The target is a bacterial thioesterase domain-containing protein.

Target sequence: MTAGPEPNERVAEVRERVDASTFHRAFGMRLEHVAEGEVDLRLEAGPEHLNLMGTVHGGVLATLADSATGLAYRTVLEPGTTFTTIQLSLTYLTAGRAGRIVARGRVVKQGRRTGYAEADVVDGKGKLLARATALLAVTPEPQ

Starting minibinder sequence: DDDDEDVKAEDEEAFEEEAEKLAKALKKLPGVSPDIVETFIEALRAVAEYYLENGLDPDDLEEVVEELLEIAAAILN

Structure prediction before any mutation:
Amino acid sequence: MTAGPEPNERVAEVRERVDASTFHRAFGMRLEHVAEGEVDLRLEAGPEHLNLMGTVHGGVLATLADSATGLAYRTVLEPGTTFTTIQLSLTYLTAGRAGRIVARGRVVKQGRRTGYAEADVVDGKGKLLARATALLAVTPEPQ
Amino acid sequence: DDDDEDVKAEDEEAFEEEAEKLAKALKKLPGVSPDIVETFIEALRAVAEYYLENGLDPDDLEEVVEELLEIAAAILN
């Protein structure tokens, strides 16, 4: 699917939301890529992100994936609607290490009442650490 | 005030009917397993619960079923 030449208002909105987000800033997440239906979030995992075994905490990977799928979906939201993540499912495949981690969120399906997105979480060498799926409930935007 | 008890009972019957439709339709898709059927039934339950708790019309469950089938078809291909 290609977007027309129209302004990328939803893409710009995602950039503004991430820039303004105290949560993303405090967690250390940075926007690396945004386009229609696509968001890559980068984290430089440091000591504060590690579990007692010295690998990246699974909750950190889940947070990255949750944000990447939700932000990816925000780039395709219809005017007058919003969404809430109903389910986030992760499969943890490989332990992560300190350093660069990227969650690559992609919209899979956009419906009137539901949305579905996926994310691959990879390390700096491109190794797949986890896969996520997100089911979203789409609702009218509150006044 | 409310008749929430009557509404919740009717909502549960509507959910059960739509869940059965979803399960039957999922089983017709190539590559579907019992685990996949269960996953999508739980997805239907989660969306239905969210919509009902937020005052949305439960008659929309048919549309949610159709959309979940589209999602399943997309990810199983």

All structures and binding changes described here are computed predictions, not laboratory measurements.

## Mutant 1

Problem: What happens when the starting binder receives Glu67→Tyr and Glu70→Gln?

Solution: Predicted affinity is lower. Glu67 originally hydrogen-bonds to the backbone of target Arg112, Arg113 and Thr114, while Glu70 forms a salt bridge with target Lys109. The mutant cannot be placed reliably, so its contacts are unknown, but removing both charges probably suits this basic patch poorly.

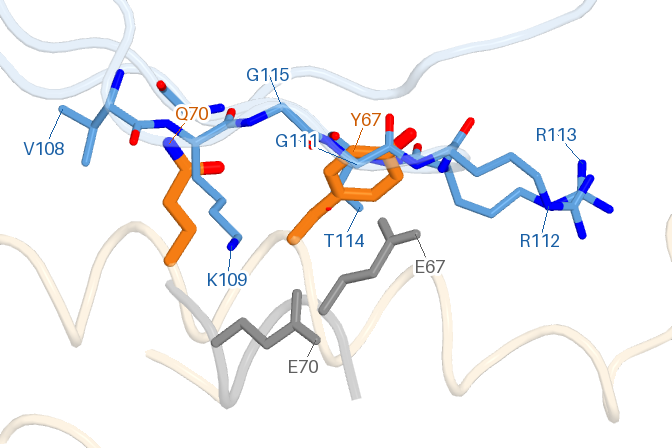
Glu67→Tyr and Glu70→Gln overlaid on the earlier pose, with old side chains gray, new ones orange and target residues Val108 through Tyr116 blue. Each close-up shows one of several predicted models, with close polar atoms joined by dashes; the discussion ignores those that don't recur across predictions.

## Mutant 2

Problem: How does the binder fare with Ala46→Asp and Leu68→Ala?

Solution: It is predicted to bind more weakly, and its position becomes uncertain. In the starting design, Ala46 rests against target Gln87 and Leu68 grazes target Leu135. Partly burying a charge or shrinking a hydrophobic side chain could each be responsible.

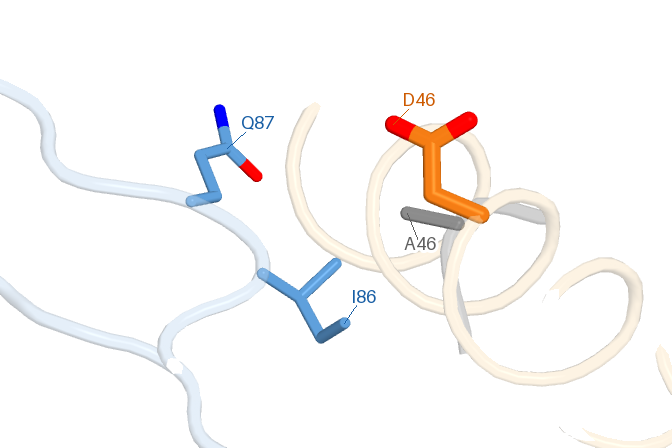
Ala46→Asp beside target Ile86 and Gln87.

## Mutant 3

Problem: What does Tyr51→Lys do in the binder's second helix?

Solution: The replacement is predicted to be damaging. Tyr51 hydrogen-bonds to the backbone of target Arg113 and Val138 and lies against Ala137. No dependable arrangement emerges with lysine, which lacks the ring and may bring an unwelcome positive charge near target Arg113.

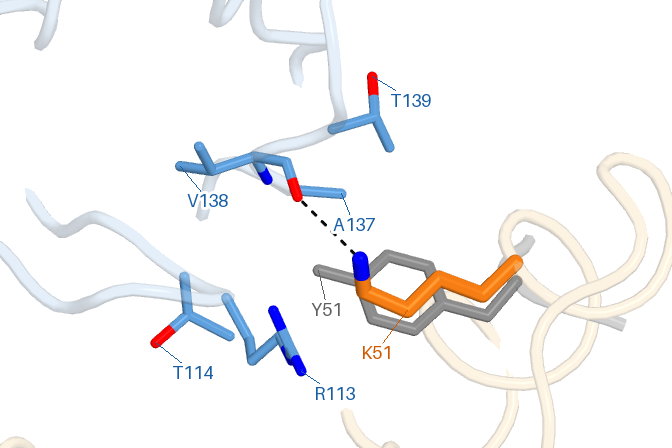
Tyr51→Lys with target Arg113, Ala137 and Val138.

## Mutant 4

Problem: What follows from Ala74→Pro and Ile75→Phe, near the end of the third helix?

Solution: The pair gives a predicted loss. Beforehand, Ala74 brushes target Val108 and Ile75 sits against target Tyr116; afterwards, the complex is too uncertain to interpret. Proline may distort the helix, or phenylalanine may fit poorly.

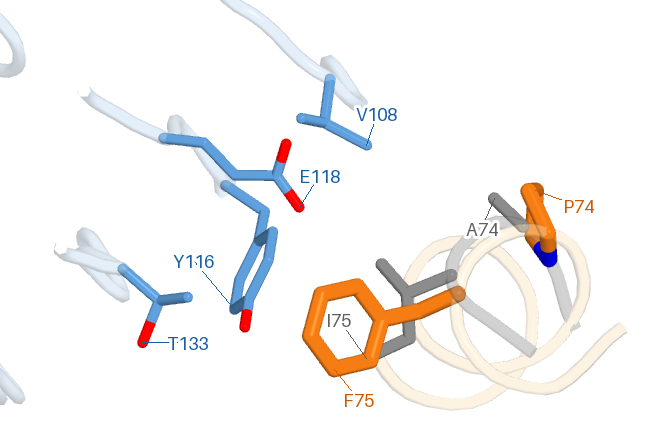
Ala74→Pro and Ile75→Phe overlaid on the earlier pose, near target Val108 and Tyr116.

## Mutant 5

Problem: How does Ala43→Arg, in the second helix, affect the starting design?

Solution: It brings a large predicted gain. Alanine scarcely reaches target Gln87 and Leu135, whereas arginine lies against Leu135 and Tyr116 and hydrogen-bonds to the latter. Its long hydrocarbon stem and polar tip seem well matched to these strand residues. Binder Val47 also gains contact with target Ile86, while binder Ala46 eases away from Gln87. This mutant becomes the working design.

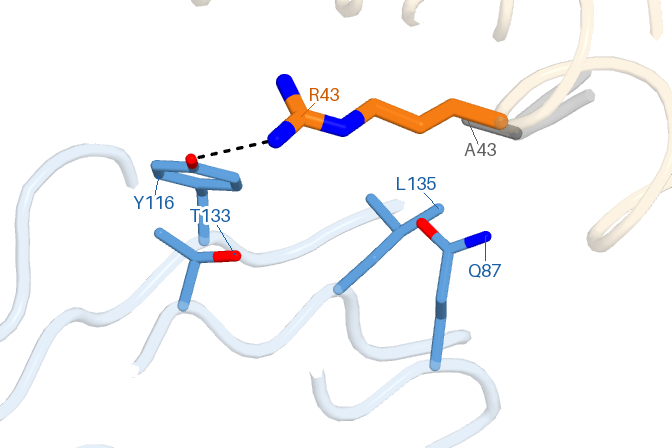
Ala43→Arg with target Gln87, Tyr116, Thr133 and Leu135.

## Mutant 6

Problem: What is the effect of adding Asn54→Gln in the second helix and Leu56→Val in the following loop?

Solution: Predicted affinity is much lower. Position 54 makes no lasting target contact either way, and valine loses leucine's faint touch on target Thr139. Binder Arg43 shifts from target Tyr116 to Gln87 and Thr133, and binder Tyr50 loses its packing against Thr84. The damage may therefore be indirect.

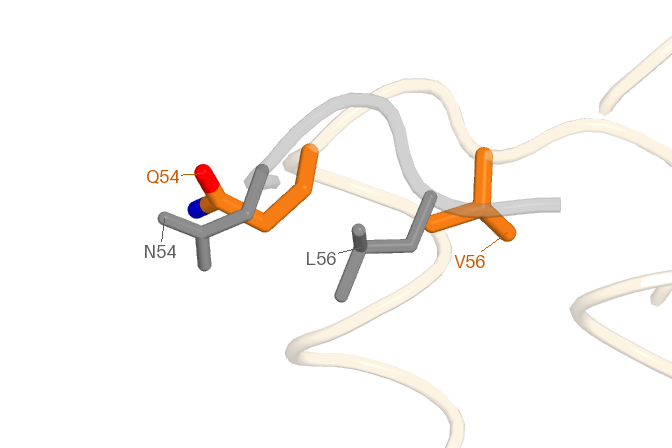
Asn54→Gln and Leu56→Val, with the old binder overlaid on the new pose and no target residue close enough to draw.

## Mutant 7

Problem: How does the working design respond to Leu56→Phe and Glu67→Gly?

Solution: It is predicted to bind more weakly. Phenylalanine finds no stable partner, and glycine gives up Glu67's hydrogen bonds to target Arg112 through Thr114, only skimming Thr114. Binder Val47 also leaves target Ile86. The missing bonds and glycine's low helix propensity are plausible causes, though neither replacement is tested alone.

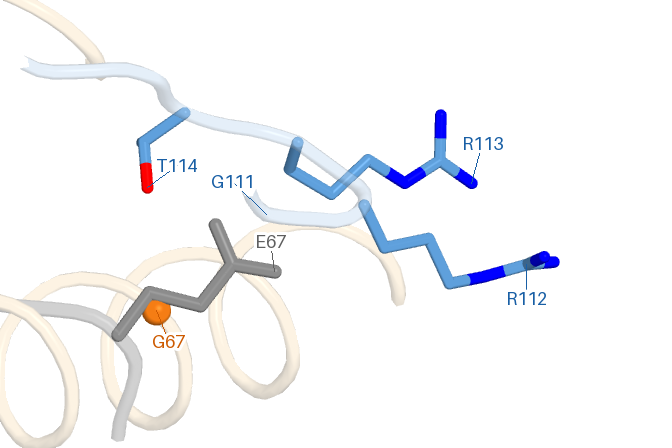
Glu67→Gly beside target Gly111 through Thr114.

## Mutant 8

Problem: What comes of Val7→Ile in the first helix together with Ser33→Thr in a loop?

Solution: The pair is predicted to be advantageous. Neither position has a consistent target contact before or after, so the contacts do not explain the result. Both replacements join Arg43 in the working design.

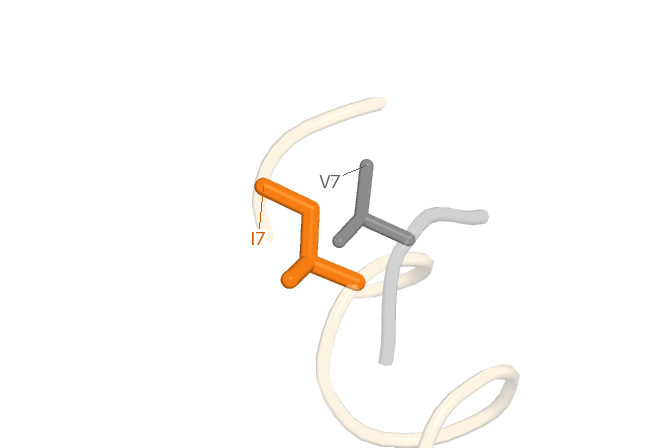
Val7→Ile, with no target residue near enough to show.

## Mutant 9

Problem: Which way do Asn54→Gln and Ile75→Glu move predicted affinity?

Solution: Predicted affinity is lower. Gln54 stays off the target, while Glu75 keeps isoleucine's contact with target Tyr116 and adds a hydrogen bond to it. However, binder Arg43 trades Tyr116 for Gln87, and binder Tyr50 loses its hydrogen bond to target Thr84. New packing of the binder's Tyr50 against target Thr139 and Tyr51 against target Arg113 apparently does not compensate.

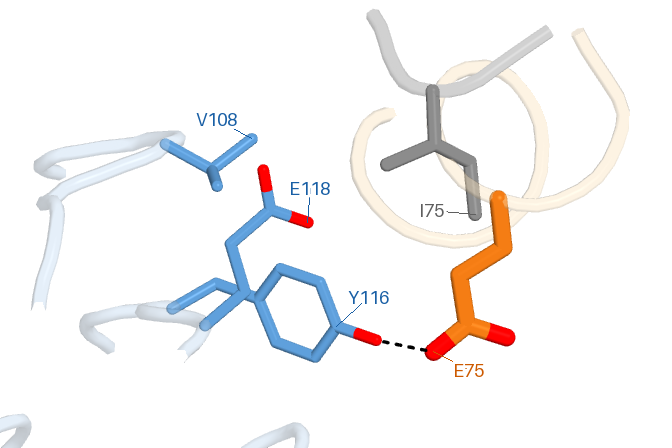
Ile75→Glu with target Val108, Tyr116 and Glu118.

## Mutant 10

Problem: What if Ile75→Glu is paired with Thr39→Ser in the second helix?

Solution: The result is a large predicted loss. Position 39 does not engage the target in either form. Glu75 again hydrogen-bonds to target Tyr116 as binder Arg43 turns toward Gln87, and the bond from binder Tyr50 to target Thr84 disappears. These changes resemble those in Mutant 9 and leave the greater drop unexplained.

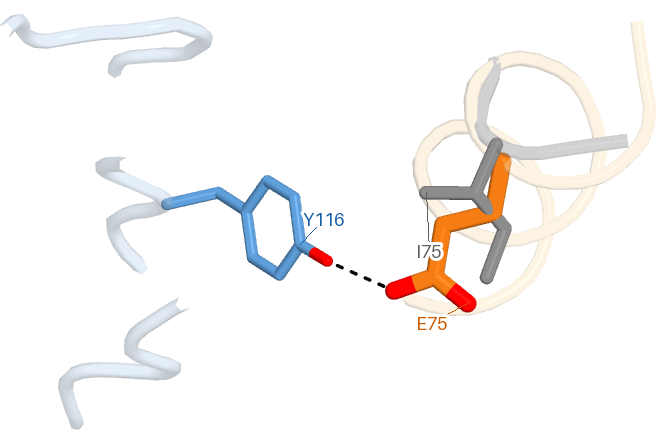
Ile75→Glu near target Tyr116, with the old binder overlaid on the new pose.

## Mutant 11

Problem: How do Ala46→Leu and Ile75→Glu perform together?

Solution: They are predicted to be damaging. Leu46 fits against target Ile86 and Gln87, which alanine hardly reaches, but binder Val47 loses Ile86. Glu75 bonds to target Tyr116, this time without Arg43 leaving it, so displacing Arg43 cannot explain every Glu75 result. Position 75 may simply suit a nonpolar residue, perhaps because target Glu118 is nearby, although Glu75 is never tested alone.

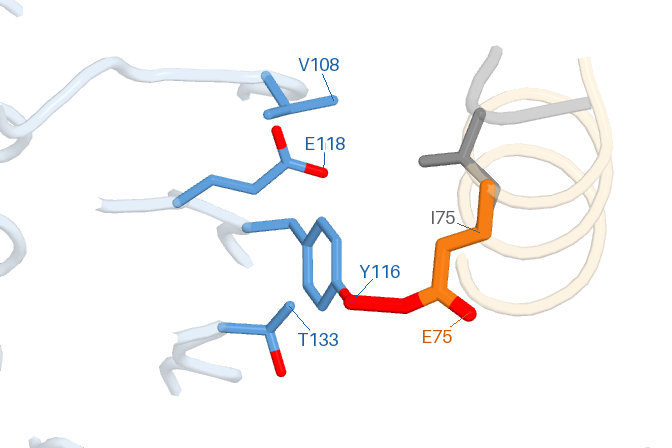
Ile75→Glu among target Val108, Tyr116, Glu118 and Thr133.

## Mutant 12

Problem: What do Phe40→Ser and Glu53→Ser, both in the second helix, do to the working design?

Solution: The mutant is predicted to bind more tightly. It sheds an aromatic ring and a negative charge, but neither position holds a target contact before or after, leaving the cause unclear. Both serines are carried forward.

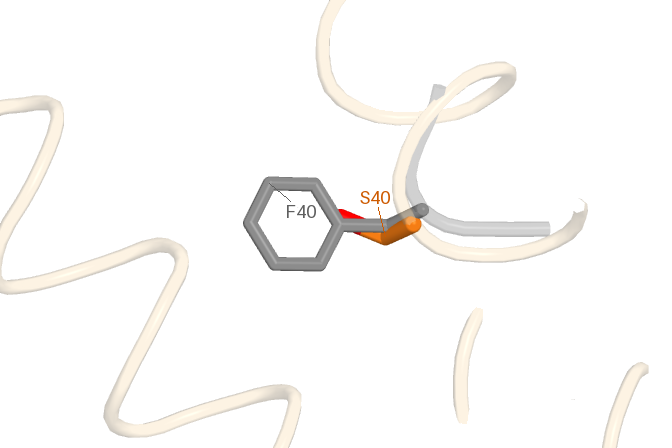
Phe40→Ser, with no target residue within drawing range.

## Mutant 13

Problem: What is expected from Arg43→Asp with Glu67→Gln?

Solution: Predicted affinity is far lower. Asp43 still meets target Leu135 but loses Tyr116. Gln67 retains most of glutamate's contacts, though not the hydrogen bond to the backbone of target Arg112. Lost reach at 43 and lost charge at 67 probably outweigh the contacts that binder Val47 and Tyr51 gain with target Thr114 and Arg113, respectively.

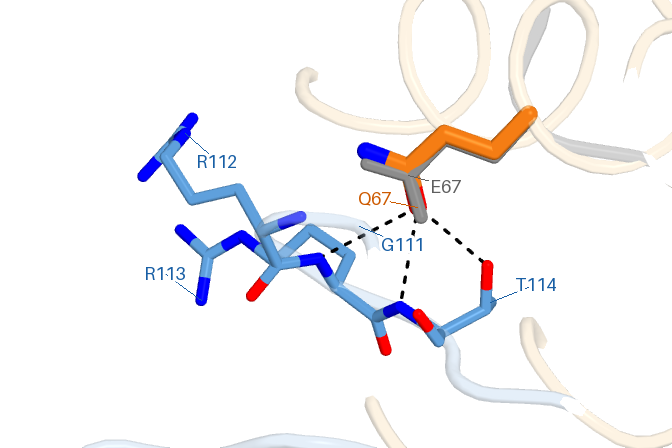
Glu67→Gln beside target Gly111 through Thr114.

## Mutant 14

Problem: How does the binder fare with Tyr51→Val and, in the third helix, Glu63→Val?

Solution: It is predicted to bind much more weakly. Val63 touches target Arg112 and Arg113 but cannot reproduce glutamate's salt bridges to them. Tyr51, by now only brushing Arg113, loses that contact as valine, and binder Val47 moves from target Ile86 to Leu135. Lost charge pairing is a likely contributor, though the replacements' effects cannot be separated.

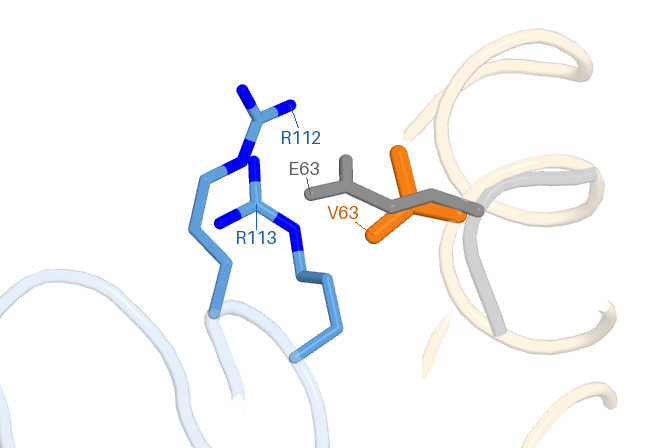
Glu63→Val with target Arg112 and Arg113.

## Mutant 15

Problem: What does Asp60→Glu do in the third helix?

Solution: It is predicted to be tolerated, with essentially no change. Both side chains lie against target Arg113 and form a salt bridge with it, suggesting that either length can deliver the charge. The working design keeps Asp60.

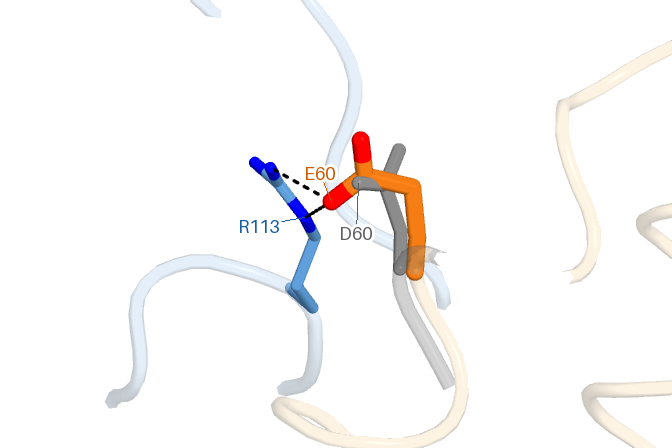
Asp60→Glu beside target Arg113.

## Mutant 16

Problem: What happens when Asn54→Gln accompanies Asp60→Glu?

Solution: There is a predicted loss. Glu60 preserves the salt bridge to target Arg113, and binder Leu56 gains contact with target Thr139. Since Asp60→Glu alone is neutral, suspicion falls on Gln54, which also appears in Mutants 6 and 9. It has no persistent target contact, so the mechanism is unresolved.

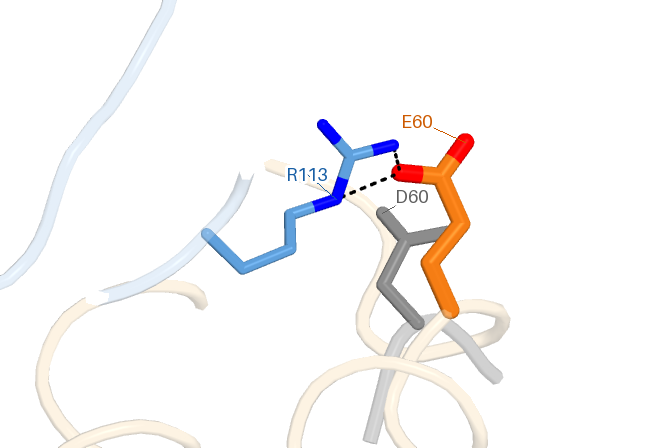
Asp60→Glu and target Arg113.

## Mutant 17

Problem: How does Ala74→Ile, in the third helix, affect the working design?

Solution: Predicted affinity is lower. Alanine only grazes target Val108, while isoleucine presses against both Val108 and Lys109. Added contact does not explain a loss, but the result would fit a preference for a small, helix-friendly residue here, as would the proline in Mutant 4. Ala74 stays.

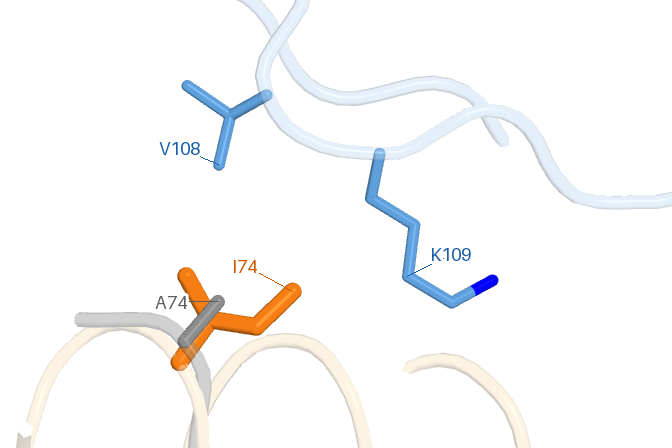
Ala74→Ile with target Val108 and Lys109.

## What the predictions favor

The best design is Mutant 12, which carries Val7→Ile, Ser33→Thr, Phe40→Ser, Ala43→Arg and Glu53→Ser and is predicted to bind much more tightly than the start, with a confidently modelled interface.

Final sequence: DDDDEDIKAEDEEAFEEEAEKLAKALKKLPGVTPDIVETSIERLRAVAEYYLSNGLDPDDLEEVVEELLEIAAAILN

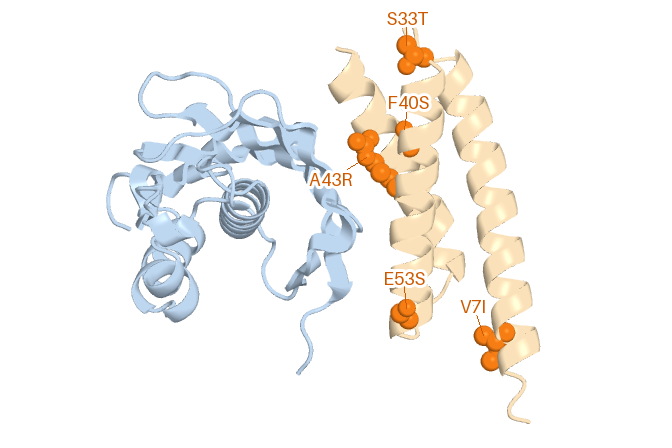
The whole final complex, with the target pale blue, the binder pale orange and side chains that differ from the start as orange spheres.

Facing the target's basic loop, the predictions favor acidic side chains. Binder Asp60 pairs with target Arg113, with glutamate serving about as well, and binder Glu63 pairs with both Arg112 and Arg113. Binder Glu67 hydrogen-bonds to the target backbone from Arg112 to Thr114, and Glu70 lies against target Lys109.

Across the target's strands, they favor nonpolar packing supported by hydrogen bonds. The clearest gain comes from a long arginine at binder position 43, reaching target Tyr116 and Leu135. Binder Val47 and Tyr50 cover target Ile86, with the tyrosine also bonding to Thr84, while binder Ile71 and Ile75 rest against target Tyr116.

The predictions disfavor lysine at binder position 51, isoleucine at 74 and probably glutamine at 54. Paired replacements also argue, less directly, against removing the acids at 63 and 67 or introducing acids at 43, 46 and 75. Extra contacts do not guarantee a predicted gain, and positions away from the interface can matter in either direction.